# Mutating a nanobody against HxsD

The target is the His-Xaa-Ser system protein HxsD from Enterobacterales, or possibly one domain of it: MFIKTIEKTNHSELVVRNSLYWMSAYTRWQLGADDNDWIVSFESFDDTIKFEFERRLNDYKLREAHQSHTGHIRASIISTVLRSIDARLTE

The starting nanobody: QVQLVETGGGLVQPGGSLRLSCTASGFTVSDYWMNWVRQAPGKGLEWLSGIRDKGPSKYYVDSVKGRFTISRDNAKNTLYLQMNSLQPDDTAVYFCARNNSASNDDIQEADYWGQGTQVTVSS

The predicted pose of the binder on its target:
């Protein structure tokens, strides 16, 4: 079991949860928090999981920043569609 | 030399409460990130809660937040989990675990585990 701490000031809940959704293909995970931090527990952790999680955190953070001018409703719809499409594209 | 021993498990009715204890030897609990983890029958390990080394920060998964409270008593070298509003799906073996020192990538592995204590929530 491996524990990673993520500051909430650096990544929103939406960014963290969207990134973790894709990590289910590699490992079991749990998400916890306090007022200031996200805590992710991974059952397995290796260089592949590290790279994939960090890449997705960066990708979703950039999407969220670009979407800040178009409103939160649109971001929610887009995130839902992307999860549905990506979940059905097995690679 | 390092040892963790869980106690306080048992049979309780839905809505009941239990306090689990984890007594440590061979190290000081306040120097390490300490965790509570459970395993339901036929399931994988589920991390529930953690407490920071030397700091006041406590962490919970959403499913136990507001019901479970992690704490430690440095004089007794003991970690606690107060569990309230217990439900049948809280039935599991409960373990305490110690994190090692962080790696170069700020990730911590749990390196020492207790033998666990059984909690059964049933009518």
């Amino acid at each position: 079991m491996f524990i990673k701490t993520i500051e909430k000031t650096n990544h929103s809940e939406l960014v963290v949860r969207n990134s973790l959704y894709w990590m289910s293909a590699y490992t079991r995970w749990q998400l916890g928090a306090d007022d200031n931090d996200w805590i992710v527990s991974f059952e397995s952790f290796d260089d592949t999981i590290k790279f994939e999680f960090e890449r997705r955190l960066n990708d979703y953070k950039l999407r969220e920043a670009h979407q800040s001018h178009t409103g939160h409703i649109r971001a929610s719809i887009i995130s839902t569609v992307l999860r549905s499409i990506d979940a059905r594209l097995t690679e | 030399q390092v040892q963790l021993v869980e106690t306080g498990g048992g049979l309780v009715q839905p809505g009941g409460s239990l306090r689990l204890s984890c007594t440590a030897s061979g190290f000081t609990v306040s120097d390490y990130w300490m965790n509570w983890v459970r395993q339901a029958p036929g399931k994988g390990l589920e991390w529930l809660s953690g407490i920071r080394d030397k700091g006041p920060s406590k962490y919970y998964v959403d499913s136990v937040k507001g019901r479970f409270t992690i704490s430690r008593d440095n004089a007794k070298n003991t970690l606690y989990l107060q569990m309230n509003s217990l439900q049948p799906d809280d039935t599991a073996v409960y373990f305490c675990a110690r994190n090692n020192s962080a790696s170069n990538d700020d990730i911590q592995e749990a390196d020492y585990w207790g033998q666990g204590t059984q909690v059964t929530v049933s009518s």

The site centres on the target's N-terminal M1 and the strands carrying F2 to T5, Q30 to A33, and D37, I39 and S41. Target D34 and F45 lie in loops, R17 and K50 in helices.

Mutations always belong to the binder, numbered sequentially rather than by an antibody scheme. Each candidate is built from and compared with the incumbent, the best design so far. All structures and binding effects are computed, not measured, and may be mistaken.

## W to V at position 33

In CDR1, W33 rests against target I3 and I39. Is the binder weaker or stronger with valine?

Result: Much weaker, by prediction. No reliable binding pose emerges, possibly because valine cannot span this hydrophobic pair.

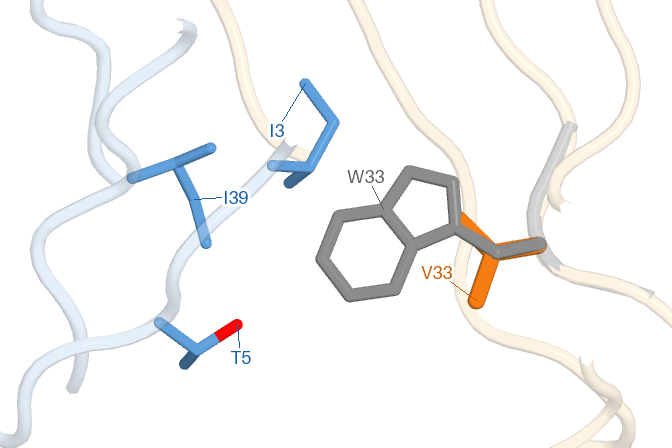
W (gray) to V (orange) at position 33, laid onto the earlier pose, with target I3, T5 and I39 (blue). In every panel, a dashed line is a polar contact in that particular model; only those that persist from model to model count as bonds in the text.

## R to G at position 52

R52, in CDR2, has no consistent target contact. If it became glycine, would binding suffer?

Result: Yes, predicted binding suffers. The pose becomes uncertain, and direct contacts do not explain why.

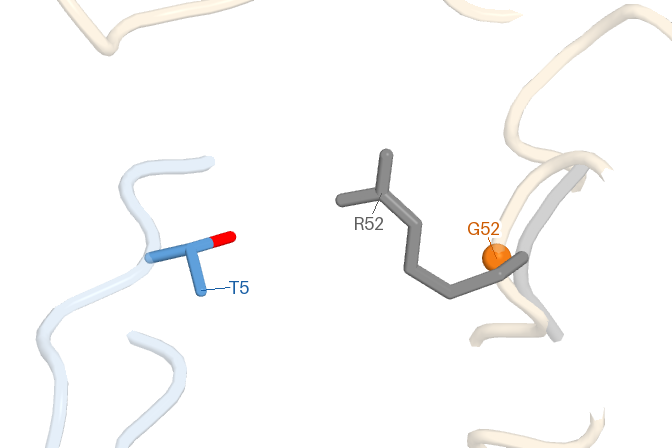
R to G at position 52, with target T5.

## N to I at position 35

N35, in CDR1, lies against target M1. What verdict would you give isoleucine?

Result: Unfavourable; modelled binding goes down. The candidate cannot be placed reliably, leaving the cause unclear.

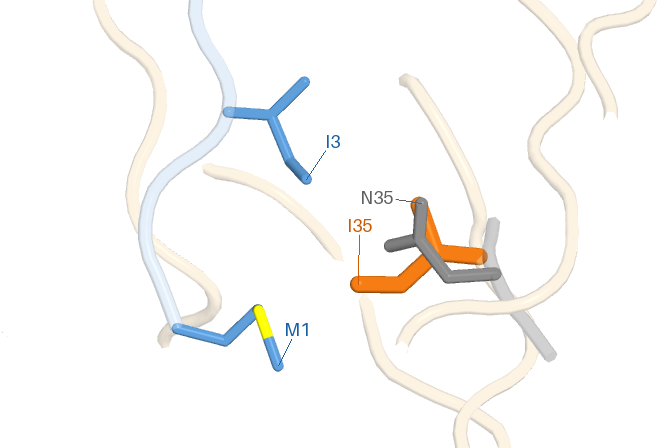
N to I at position 35, with target M1 and I3.

## A to S at position 110

In CDR3, A110 shares a backbone hydrogen bond with target M1. Is serine deleterious?

Result: No, it is predicted to be highly advantageous, and this candidate becomes the incumbent. Serine keeps that bond, adds another to M1's backbone and nestles against it, while binder N35 loses its M1 contact. The small hydroxyl probably helps secure the target's N-terminus.

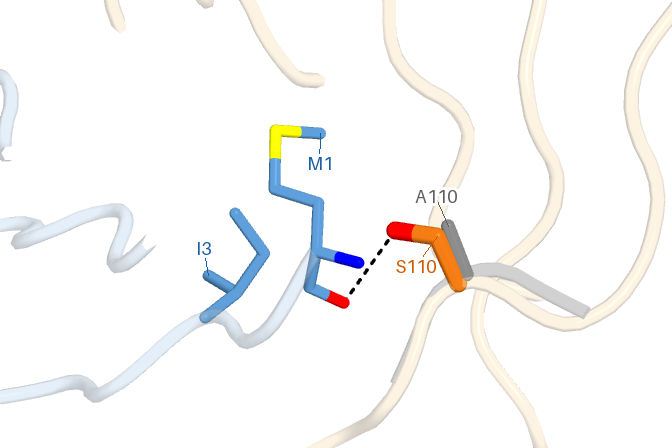
A to S at position 110, with target M1 and I3.

## Q to Y at position 108

Q108, in CDR3, pairs backbone to backbone with target I3. Weaker or stronger with tyrosine?

Result: Weaker, as modelled. The pairing survives, and binder W33 reaches target T5. Binder D105 gains a backbone hydrogen bond to target K4 but approaches target E54, so repulsion may offset the gains.

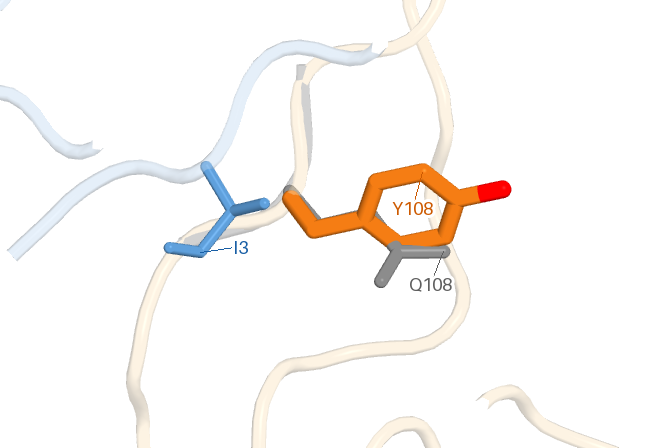
Q to Y at position 108, with target I3.

## N to I at position 35, alongside S110

Binder N35 now only grazes target I3. Would binding suffer with isoleucine in this setting?

Result: Yes, predicted binding suffers badly. Isoleucine meets target M1 and binder R52 forms a salt bridge with target D34, but binder Y59 loses its hold on target D37. The branched side chain may disturb the wider fit.

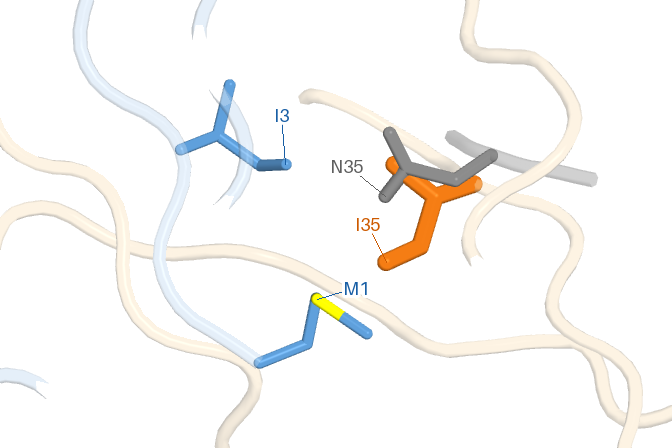
N to I at position 35, with target M1 and I3.

## I to E at position 107

CDR3's I107 sits among target F2, I3, K4 and F45. What is your verdict on glutamate?

Result: Unfavourable; computed binding falls. Glutamate forms salt bridges with target K4 and K50, but loses I3 and F45 and comes near negatively charged E54. The charge pairs apparently cannot repay the lost hydrophobic contact and added repulsion.

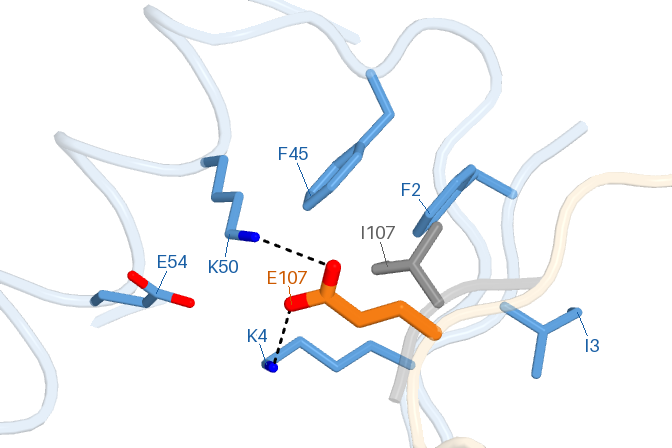
I to E at position 107, with target F2, I3, K4, F45, K50 and E54.

## Q to W at position 108

Binder Q108 holds target I3 through its backbone. Is tryptophan deleterious?

Result: Yes, the prediction is deleterious. The backbone bond persists, tryptophan and binder W33 both touch target T5, and binder N35 regains target M1. These gains do not explain the decline, though both aromatics failing suggests that bulky rings fit poorly.

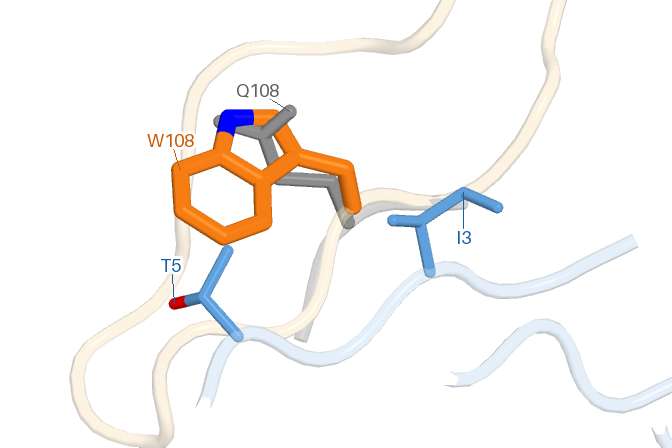
Q to W at position 108, with target I3 and T5.

## D to A at position 111

D111, in CDR3, makes no lasting target contact. Weaker or stronger with alanine?

Result: Far weaker in the prediction, with no dependable pose. Aspartate may support the loop's shape, which target contacts would not reveal.

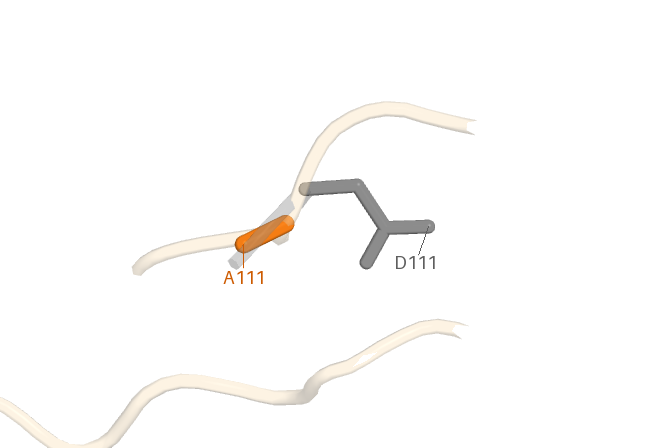
D to A at position 111, laid onto the earlier pose, with no target residue close enough to draw.

## D to N at position 105

CDR3's D105 also lacks a regular target partner. If it became asparagine, would binding suffer?

Result: Yes, binding is expected to suffer. The binder adopts a different pose, with asparagine touching target F2 and I3 and hydrogen-bonding to the backbone of M1 and I3. Removing the charge may favour a poorer arrangement.

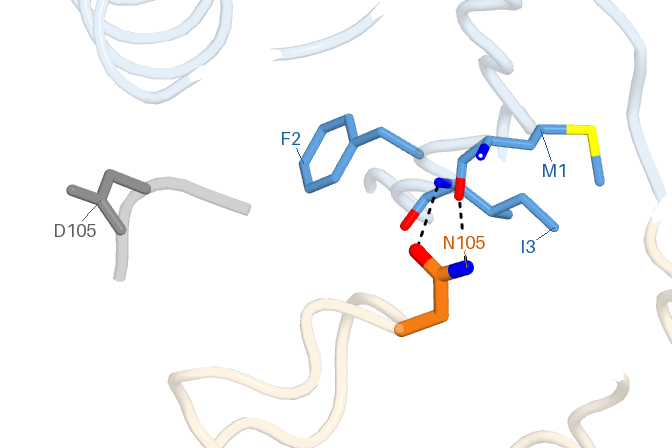
D to N at position 105, the old binder laid onto the new pose, with target M1, F2 and I3.

## D to A at position 105

The incumbent retains D105, still without a firm contact. What verdict does alanine deserve?

Result: Strongly unfavourable; predicted binding drops sharply, and no clear pose forms. Both neutral replacements fare worse, hinting that the charge matters.

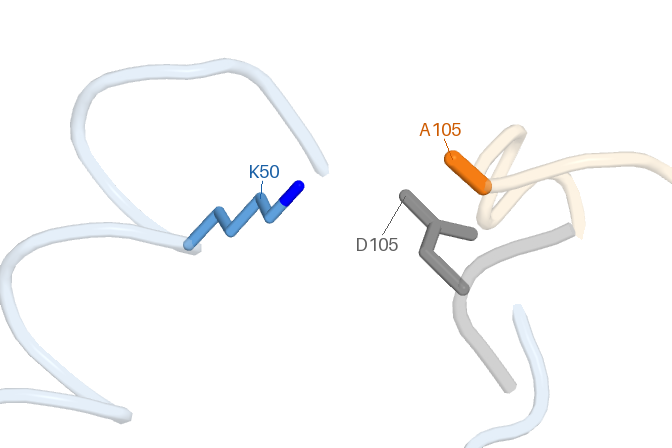
D to A at position 105, laid onto the earlier pose, with target K50.

## Y to K at position 59

In CDR2, Y59 lies across target A33, D34, D37 and I39, hydrogen-bonding to D37. Is lysine deleterious?

Result: Yes, severely so in the prediction. The pose shifts, and lysine forms a salt bridge with target D34 but loses A33 and D37. Broad packing seems worth more here than a charge pair.

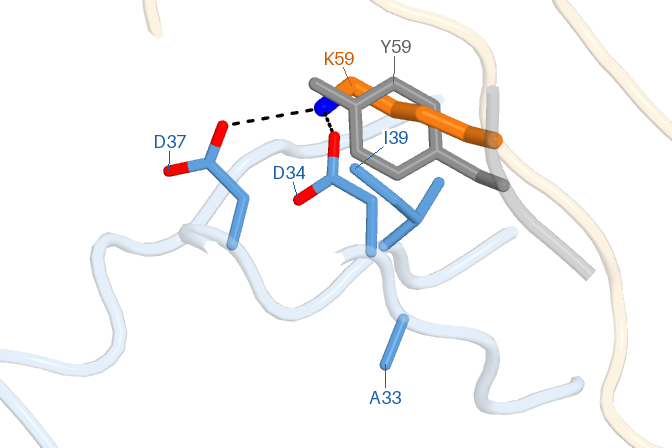
Y to K at position 59, with target A33, D34, D37 and I39.

## S to R at position 57

S57, in CDR2, just brushes target D34. Weaker or stronger with arginine?

Result: Stronger, by prediction, and this candidate becomes the incumbent, retaining S110. Arginine forms salt bridges with target D34 and D37. Its length probably lets it reach this acidic pair while binder Y59 stays in place.

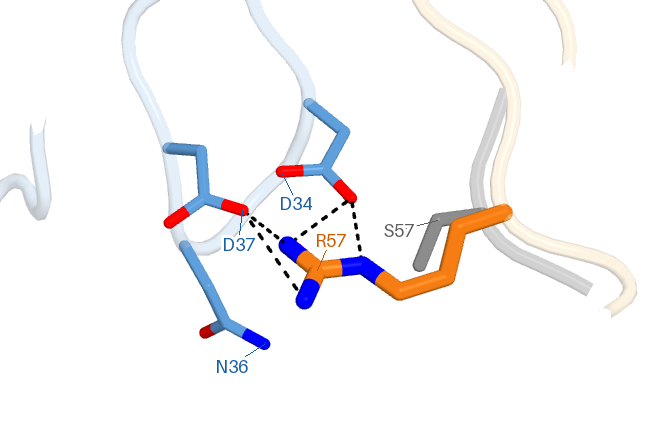
S to R at position 57, with target D34, N36 and D37.

## N to W at position 35

Binder N35 still only skims target I3. Would binding suffer with tryptophan?

Result: Yes, modelled binding suffers greatly. No convincing pose is found, plausibly because the large ring crowds the interface.

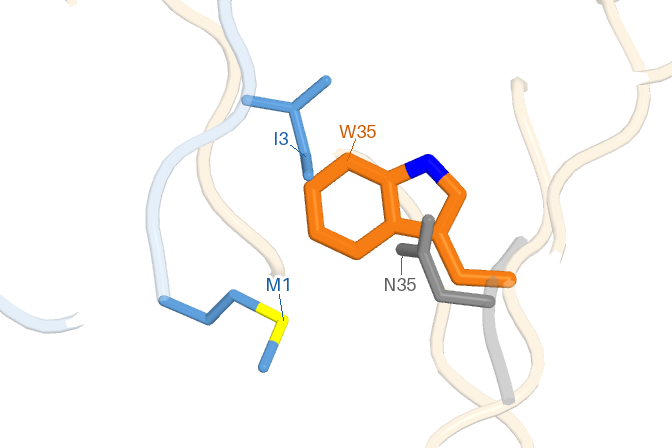
N to W at position 35, with target M1 and I3.

## Y to V at position 59

Binder Y59 still covers target A33, D34 and I39 and hydrogen-bonds to D37. What is the verdict on valine?

Result: Neutral; predicted binding is about flat, and the incumbent stays. Valine contacts target G32, A33, D34 and I39 but not D37. Binder R52 gains a salt bridge to target D34, while binder L45 and Y60 lose target M1 and A33, respectively. Nonpolar packing may suffice, at least with R57 present.

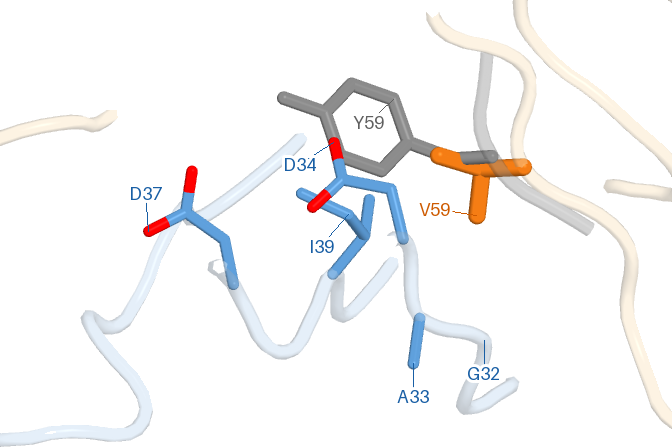
Y to V at position 59, with target G32, A33, D34, D37 and I39.

## S to D at position 110

Binder S110 holds target M1 through hydrogen bonds and close contact. Is aspartate deleterious?

Result: Yes, it is predicted to be highly deleterious, with no trustworthy pose. A larger, charged group probably cannot fit where the hydroxyl does.

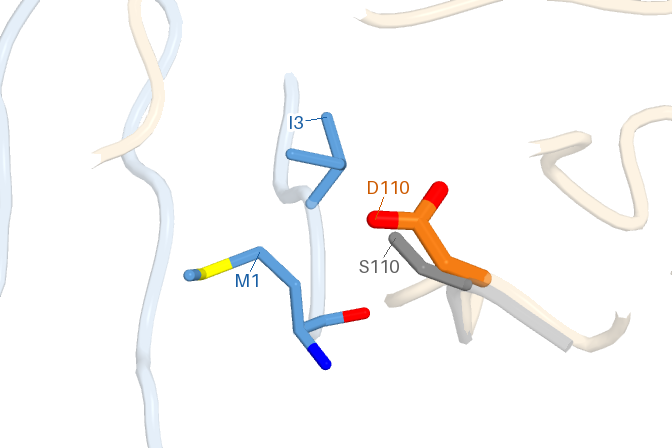
S to D at position 110, with target M1 and I3.

## W to P at position 33

Binder W33 leans on target I3 and I39. Weaker or stronger with proline?

Result: Much weaker, as computed. Proline keeps no consistent target contact. As with valine, losing the broad ring is the likely cost.

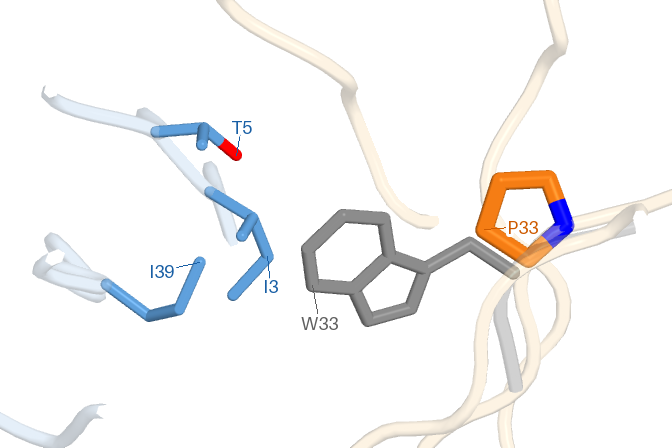
W to P at position 33, with target I3, T5 and I39.

## N to M at position 35

Binder N35 scarcely reaches target I3. If it became methionine, would binding suffer?

Result: Yes, predicted binding suffers heavily, although methionine touches target M1 and I3. Taken with isoleucine and tryptophan, this suggests the position needs something small and polar.

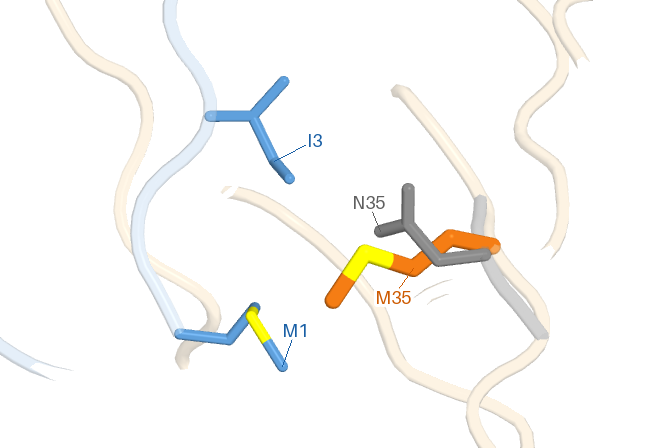
N to M at position 35, with target M1 and I3.

## What HxsD wants from a binder

The best design carries A to S at position 110 and S to R at position 57. It is predicted to bind far better than the start, with moderate confidence in its interface.

Its sequence: QVQLVETGGGLVQPGGSLRLSCTASGFTVSDYWMNWVRQAPGKGLEWLSGIRDKGPRKYYVDSVKGRFTISRDNAKNTLYLQMNSLQPDDTAVYFCARNNSASNDDIQESDYWGQGTQVTVSS

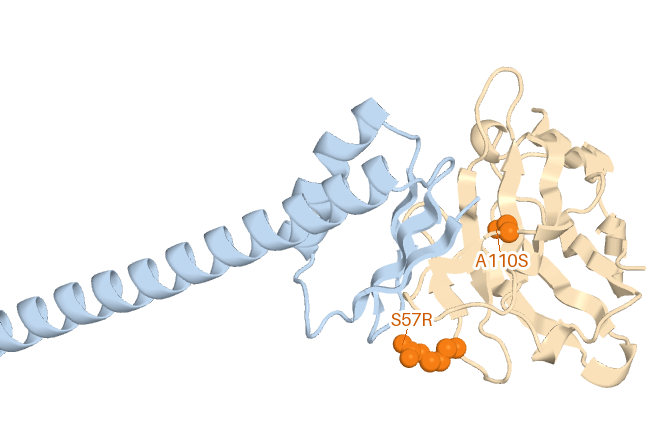
The final complex, with the target pale blue, the binder pale orange and the mutated side chains at positions 57 and 110 as orange spheres.

The predictions favour a CDR3 that pairs with the target's N-terminal backbone through binder positions 106, 108 and 110. They prefer a small hydroxyl at 110 and a hydrophobic side chain at 107, facing target F2, I3 and F45. A broad aromatic at 33 covers target I3 and I39, as does framework W47, which is never varied.

At the target's acidic D34 and D37, they favour a long, positive side chain at binder position 57, beside uncharged packing from tyrosine or valine at 59.

They disfavour shrinking binder W33, hydrophobic replacements at 35, aromatics at 108, acids at 107 or 110, and lysine at 59. They also favour keeping binder R52, D105 and D111, whose replacement is costly even when they show no stable target contact.